# Changes to a minibinder on the Abitram surface

The surface of Abitram that this binder covers is largely apolar. Aromatic and aliphatic side chains from helices, strands and loops form its centre, and lysines, a glutamate and an arginine lie among and around them. The target is the protein Abitram from Aspidochirotida, and the sequence shown may be one domain of it. The binder is a 71-residue helical minibinder.

Structures and outcomes alike are computed, not measured, and whether any of these designs really binds is unknown.

Target sequence: MADLNERDSSEEHKLFIDKYFEQSFKTVSTKEPASEFEDYCVLKHSNKVCVLTLAPGHSLLTSNKQITLVDFQITPTTNRMDNKVVGKSKKGAQWLANLSPICRVKCSDNSEYTIRSCIQGKLIEVNERLSTHPSLITEKPFTEGYIAIILPKLKKWDNEMLTLISKAEYFKVLEERKNLNLEDT

Starting binder sequence: QDDEEAEKFFERIKKEIEENKEMPDFFQYLLFYAGFKAFLEENEGKMSDSIRKKFSKYLKELKKKYQKKSQ

In the starting model, the binder's second helix does most of the work. F26 and F27 lie against target residues that include F16, I17, T143 and Y146. L30 reaches V51 and I149, while L31 meets H45. Y33 bonds to E125, and E42 pairs with K48. The loop before this helix places M23 and P24 on F16. Each trial below alters the parent sequence, meaning the best design so far.

## Trial 1: E to D at position 41

E41 sits on helix 2, where its side chain rests on the target's I124. The change to D keeps the negative charge but shortens the side chain by one carbon.

Predicted binding is essentially unchanged, and the starting design remains the parent sequence. In the model, D41 forms a salt bridge with K122 and touches L151 in place of I124. One modest set of contacts probably replaces another of similar worth.

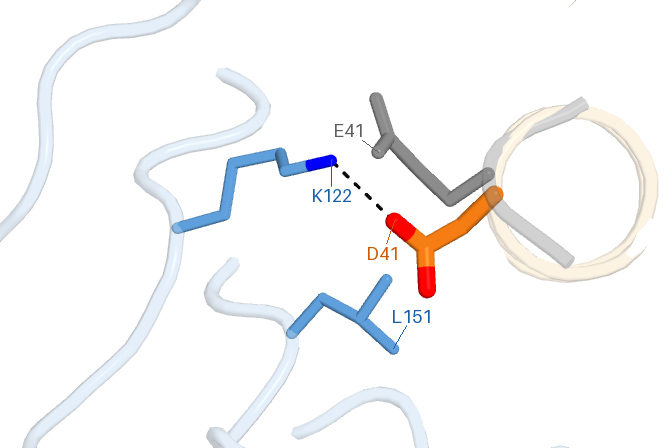
Position 41 with E (gray) changed to D (orange), the old binder laid onto the new pose, near target residues K122 and L151 (blue). Here and below, any dashes link polar atoms that lie close in one sampled model; the text goes by what most predictions agree on, which may be fewer bonds.

## Trial 2: F to W at position 9

F9 lies on helix 1 and has no steady contact with the target. The change to W exchanges one large aromatic side chain for a larger one.

The prediction barely moves, so the parent sequence stays as it was. W9 makes no steady target contact either, which is consistent with a position that matters little to the interface.

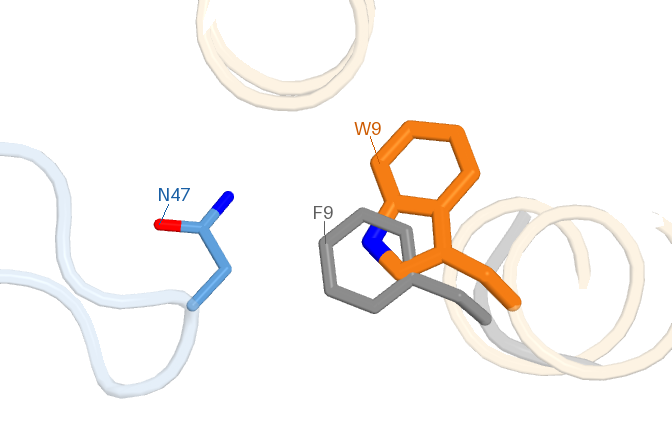
Position 9 with F changed to W, shown with target residue N47.

## Trial 3: G to L at position 35, D to Q at position 49

G35, on helix 2, only grazes the target's N47. D49, on helix 3, forms a salt bridge with K88. One change adds an apolar side chain; the other removes a charge.

Together they leave predicted binding about level, and neither is kept. L35 now rests on N47, while Q49 has no steady contact. Elsewhere N20 gains contact with Y20, but F27 loses H13 and E42 loses its salt bridge with K48. The new apolar contact may offset the lost charge pairs, though the trial cannot separate the two changes.

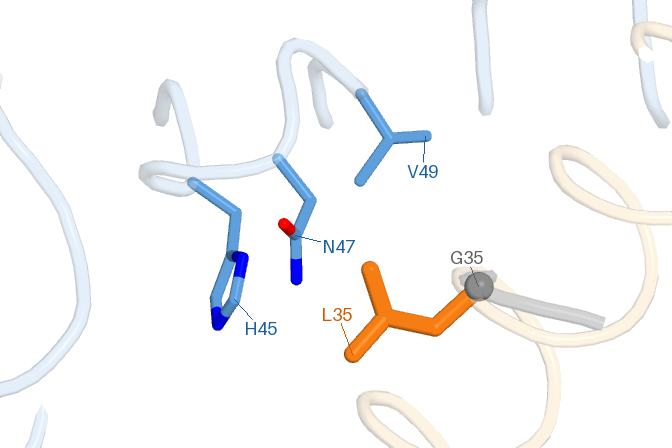
Position 35 with G changed to L, shown with target residues H45, N47 and V49.

## Trial 4: S to L at positions 56 and 70

Both serines are on helix 3. S56 has no steady target contact, and S70 comes only marginally close to E144. Each change replaces a small polar side chain with a larger apolar one.

The pair brings a large predicted gain and becomes the new parent sequence. L56 now lies against V86, an apolar match, whereas L70 makes only slight contact with R129. On helix 2, K37 gains a salt bridge with E125 and a hydrogen bond to the backbone of I124, and A38 reaches I124. Y33 gives up its contacts with E125 and I149. L56 has the clearer new contact, but the two leucines arrive together and neither can claim the gain alone.

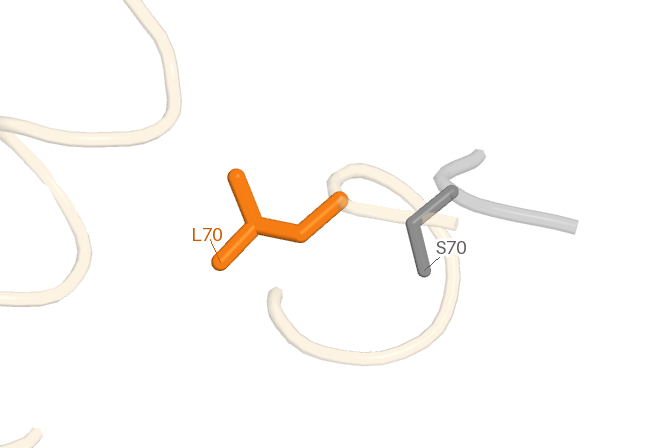
Position 70 with S changed to L, the old binder laid onto the new pose; no target residue is close enough to be drawn.

## Trial 5: N to D at position 20, L to E at position 30, L to I at position 59

N20, in the loop before helix 2, has no steady contact. L30 rests on V51 and I149, and L59, on helix 3, touches V86. The changes add a negative charge at position 20, put another in place of an apolar side chain at 30, and reshape an aliphatic one at 59.

A large predicted loss follows, and the parent sequence is retained. The model gives no reliable placement for the variant, so its contacts cannot be read. A charged glutamate facing V51 and I149 is a likely contributor, but the trial does not isolate it.

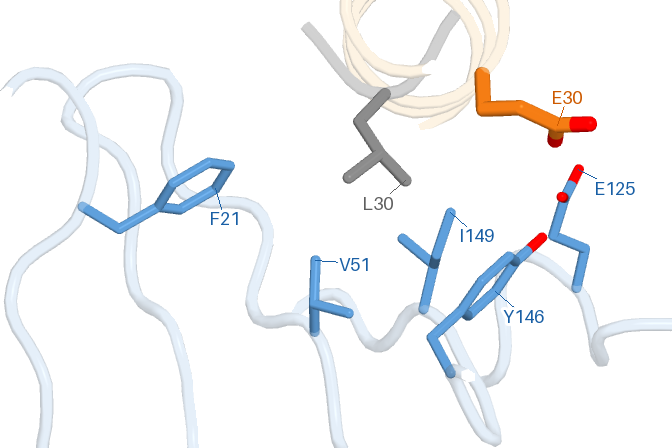
Position 30 with L changed to E, the variant laid onto the earlier design's pose, with target residues F21, V51, E125, Y146 and I149.

## Trial 6: M to Q at position 23, Y to W at position 29, L to I at position 30

M23, in the loop, rests on F16 and Y20. On helix 2, Y29 touches and hydrogen-bonds to E125, and L30 covers V51 and I149.

The combination is predicted to impair binding, and it is dropped. Q23 and W29 have no steady target contacts, while I30 keeps I149, loses V51 and meets Y146. D25 gains a hydrogen bond to H13, but P24 loses F16 and F27 loses F21. Polar Q23 is probably a poorer partner than methionine for the aromatic F16 and Y20, although three changes share the result.

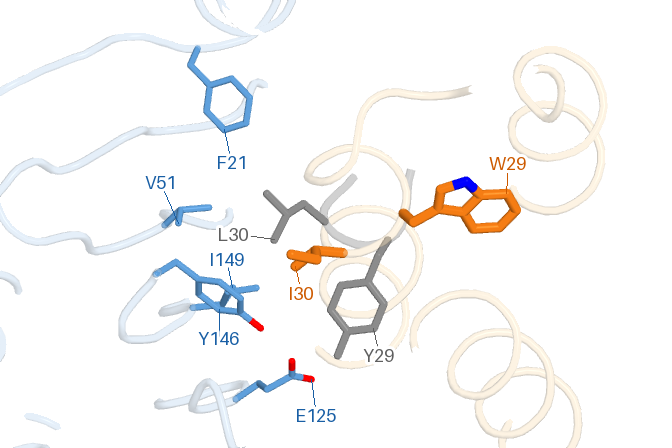
Positions 29 and 30 with Y changed to W and L changed to I, shown with target residues F21, V51, E125, Y146 and I149.

## Trial 7: L to I at position 31

L31, on helix 2, touches Y20 and H45, and its backbone hydrogen-bonds to N47. Isoleucine is the same size but branches closer to the backbone.

This single change is predicted to improve binding and joins the parent sequence. I31 keeps every earlier contact and adds F21, which L30 now reaches as well; L59 loses V86. The extra apolar contact with F21 may help, though so small a rearrangement explains the gain only in part.

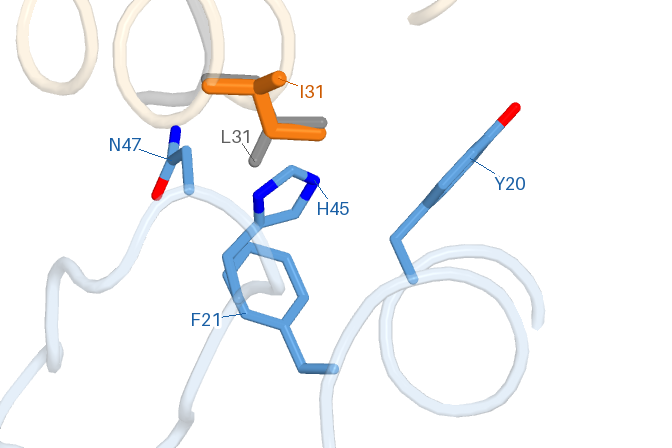
Position 31 with L changed to I, shown with target residues Y20, F21, H45 and N47.

## Trial 8: I to F at position 31, L to I at position 40

I31 now touches Y20, F21 and H45, with its backbone bonded to N47. L40, further along helix 2, only brushes V86.

The two changes bring a large predicted loss, and the parent sequence stands. F31 retains all the listed contacts of I31, but L30 loses F21 and I40 has no steady contact. Phenylalanine's greater bulk may fit poorly here, yet the contacts alone do not account for so large a drop.

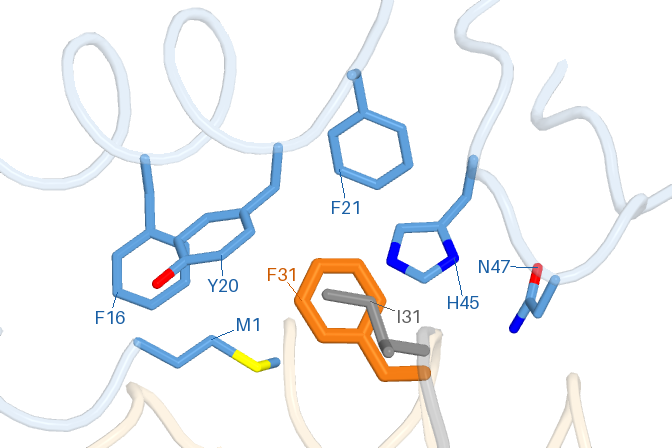
Position 31 with I changed to F, shown with target residues M1, F16, Y20, F21, H45 and N47.

## Trial 9: A to G at position 38, E to G at position 42

Both residues are on helix 2. A38 rests on I124 and L151, while E42 touches L151 and forms a salt bridge with K48. Each change removes the side chain.

Predicted binding is worse, and both changes are discarded. G38 and G42 keep only faint contacts, and the salt bridge with K48 is gone. Lost apolar contact and lost charge pairing both plausibly contribute, in proportions the trial cannot show.

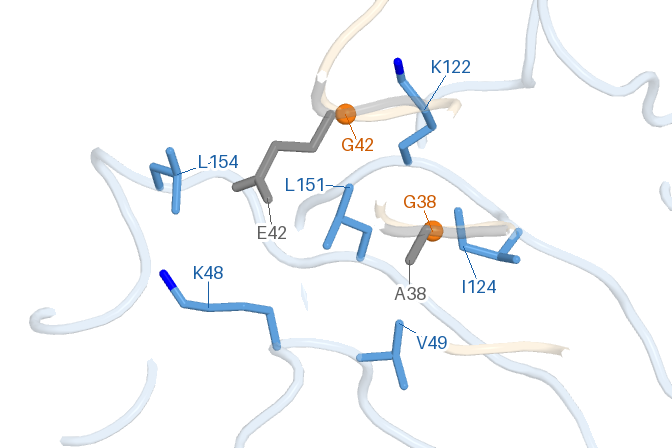
Positions 38 and 42 with A and E each changed to G, shown with target residues K48, V49, K122, I124, L151 and L154.

## Trial 10: F to L at position 26, F to I at position 27

These neighbours open helix 2. F26 covers T143, E144 and Y146; F27 reaches H13, F16, I17 and F21. Both changes replace an aromatic ring with a smaller aliphatic side chain.

The computed result is much poorer, and the parent sequence is unchanged. The variant has no dependable modelled position, so no new contacts can be described. Losing both rings probably removes a good deal of apolar contact, but which one matters more is not resolved here.

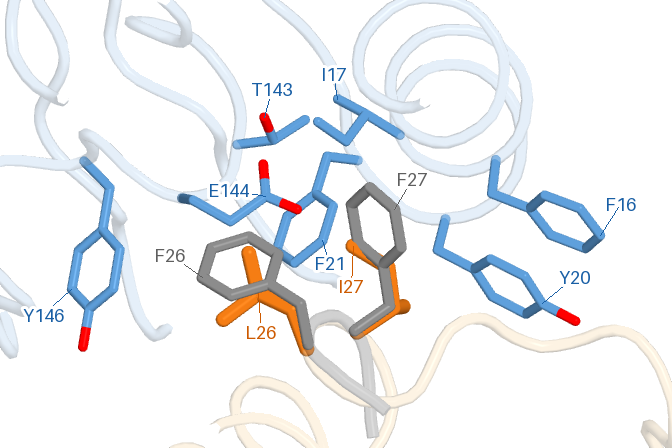
Positions 26 and 27 with F changed to L and F changed to I, shown with target residues F16, I17, Y20, F21, T143, E144 and Y146.

## Trial 11: P to A at position 24, E to L at position 41, L to F at position 56

P24 rests on H13 and F16. E41 touches V85, A93, K122 and I124 and pairs with the charge of K122. L56 lies on V86.

A steep predicted loss follows, and none of the three is kept. The whole binder shifts on the target. A24 has no steady contact, L41 loses I124 and the salt bridge, and F56 barely meets V86. Smaller A24 may hold the loop less well against F16, but the shift prevents a clean assignment.

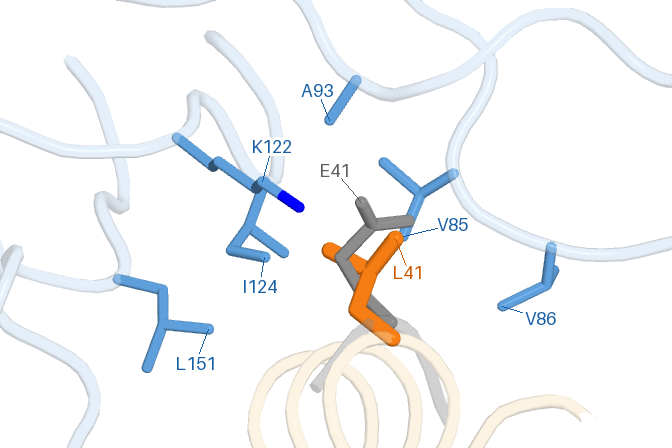
Position 41 with E changed to L, shown with target residues V85, V86, A93, K122, I124 and L151.

## Trial 12: Y to R at position 29, L to N at position 30

Y29 touches and hydrogen-bonds to E125. L30 covers F21, V51 and I149. The changes bring a positive charge and a polar amide to helix 2.

The pair is predicted to impair binding severely, and the parent sequence remains. Again the modelled placement is too uncertain for contacts to be read. Polar N30 is poorly suited to the apolar group around V51 and I149, a likely but unisolated cause.

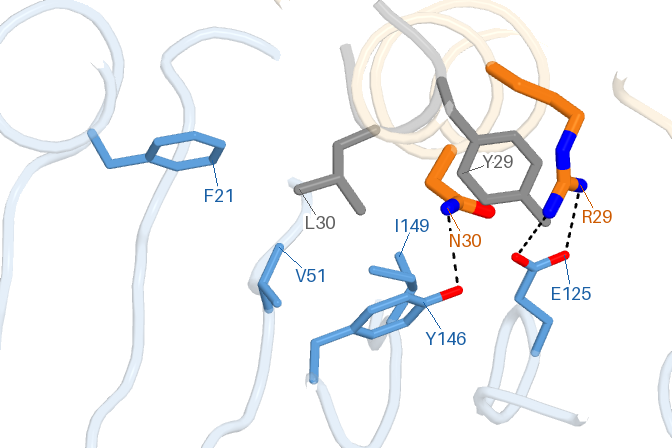
Positions 29 and 30 with Y changed to R and L changed to N, shown with target residues F21, V51, E125, Y146 and I149.

## Trial 13: I to F at position 31

This change appeared earlier beside another; here it stands alone. I31 touches Y20, F21 and H45, and its backbone bonds to N47.

Alone, it still gives a large predicted loss and is not carried forward. F31 keeps the three side-chain contacts but loses the backbone bond to N47. L30 loses F21, and E42 loses its salt bridge with K48. The larger ring probably disturbs its surroundings.

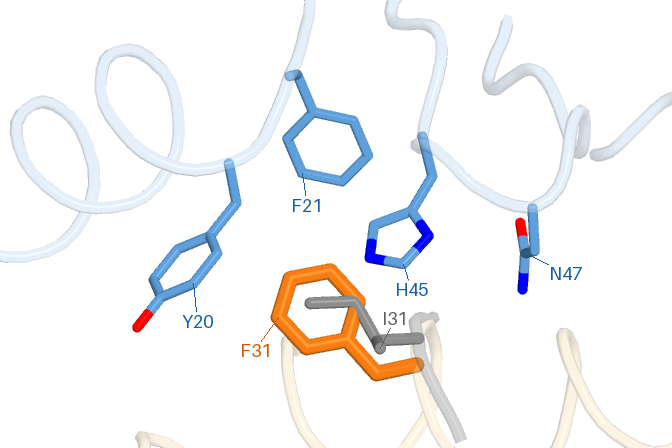
Position 31 with I changed to F, shown with target residues Y20, F21, H45 and N47.

## Trial 14: Y to W at position 29, L to I at position 30, A to G at position 34

Y29 touches and hydrogen-bonds to E125, L30 covers F21, V51 and I149, and A34 rests on I149. All three are on helix 2.

The set is predicted to improve binding and becomes the parent sequence. W29 still touches E125 and now hydrogen-bonds to Y146; I30 keeps its contacts and adds Y146. G34 makes only light contact, Y33 regains E125, and M23 and I31 both lose Y20. The added contacts with Y146 may help. The same W and I accompanied a loss when M23 was also Q, so their effect seems to depend on context.

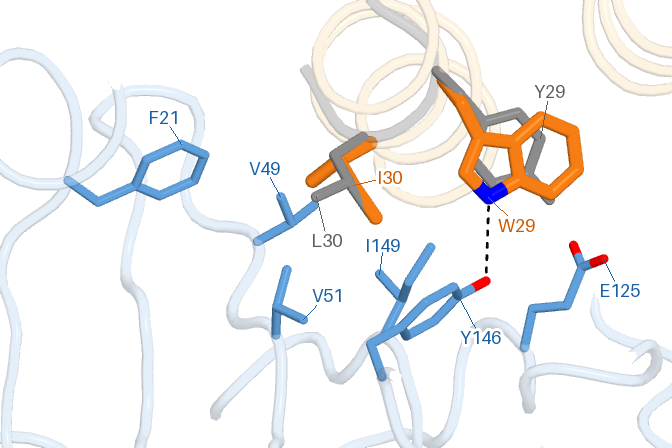
Positions 29 and 30 with Y changed to W and L changed to I, shown with target residues F21, V49, V51, E125, Y146 and I149.

## Trial 15: E to I at position 41

E41 touches V85, A93, K122 and I124 and forms a salt bridge with K122. Isoleucine gives up the charge for an apolar side chain.

The outcome is a predicted tie, so E41 stays. I41 keeps V85, A93 and I124 but loses K122, and E42 loses its salt bridge with K48. Apolar I41 suits its remaining neighbours, which may balance the missing charge pairs.

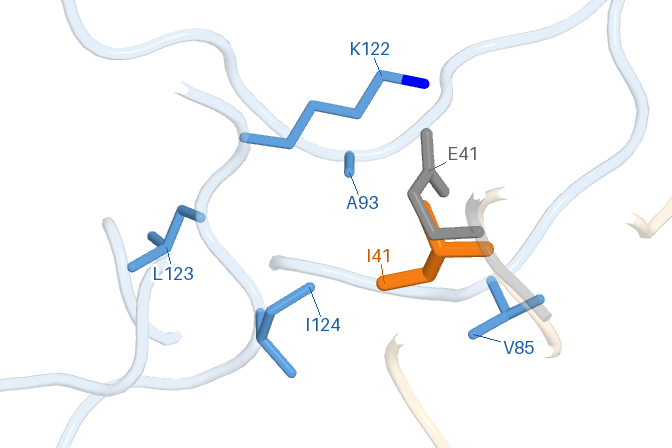
Position 41 with E changed to I, shown with target residues V85, A93, K122, L123 and I124.

## Trial 16: F to V at position 26, E to I at position 41, Y to F at position 58

F26 touches T143 and Y146, E41 has the contacts just described, and Y58, on helix 3, has no steady target contact.

Predicted binding again holds level, and the parent sequence is kept. V26 retains T143 and Y146, I41 repeats its earlier pattern, and F58 remains without steady contact. W29 exchanges E125 for Y146, and I30 loses I149. Gains and losses appear to balance.

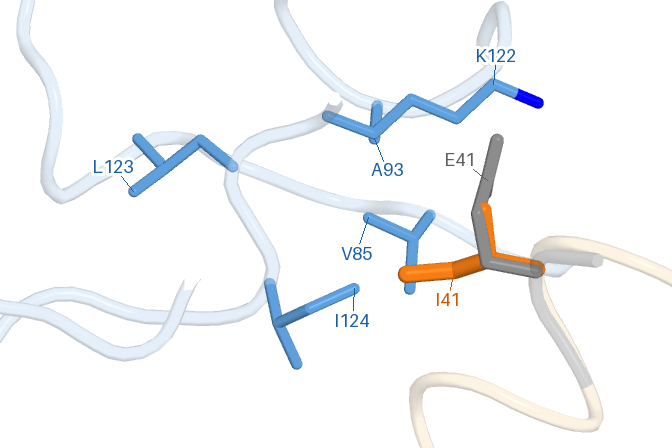
Position 41 with E changed to I, shown with target residues V85, A93, K122, L123 and I124.

## The best design and what this target wants

The best design is the parent sequence left by trial 14, with L56, L70, I31, W29, I30 and G34. It is predicted to be far better than the start.

Final binder sequence: QDDEEAEKFFERIKKEIEENKEMPDFFQWIIFYGGFKAFLEENEGKMSDSIRKKFLKYLKELKKKYQKKLQ

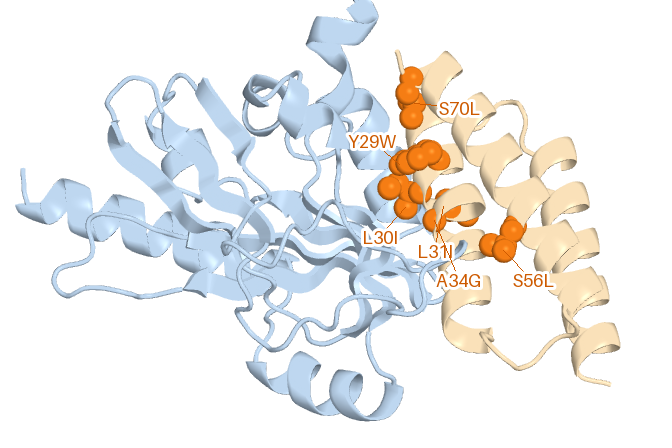
The whole final complex, target pale blue and binder pale orange, with the side chains that differ from the start as orange spheres.

The predictions favor an apolar face on helix 2 set against the apolar centre of the target. Position 30 wants an aliphatic side chain near F21, V51 and I149: both combinations that put E or N there fall sharply. Position 31 gives the clearest lesson, since isoleucine beats leucine in a trial of its own and phenylalanine alone costs a great deal.

F27 probably deserves its aromatic ring against H13, F16, I17 and F21. That rests on a paired change, but F26 tolerates valine in a later combination. M23 and P24 look worth keeping against F16, though each was altered only alongside other changes. Tryptophan at 29 looks useful beside E125 and Y146 when M23 is kept.

On helix 3, leucine at 56 suits V86, with its share of the gain unproven. Charge seems secondary at 41, where D and I both hold level and E can pair with K122. E42 can pair with K48, but predicted ties without that bridge suggest it is not decisive. What to avoid is polar or charged side chains over the apolar centre, extra bulk at 31, and stripping A38 and E42 together.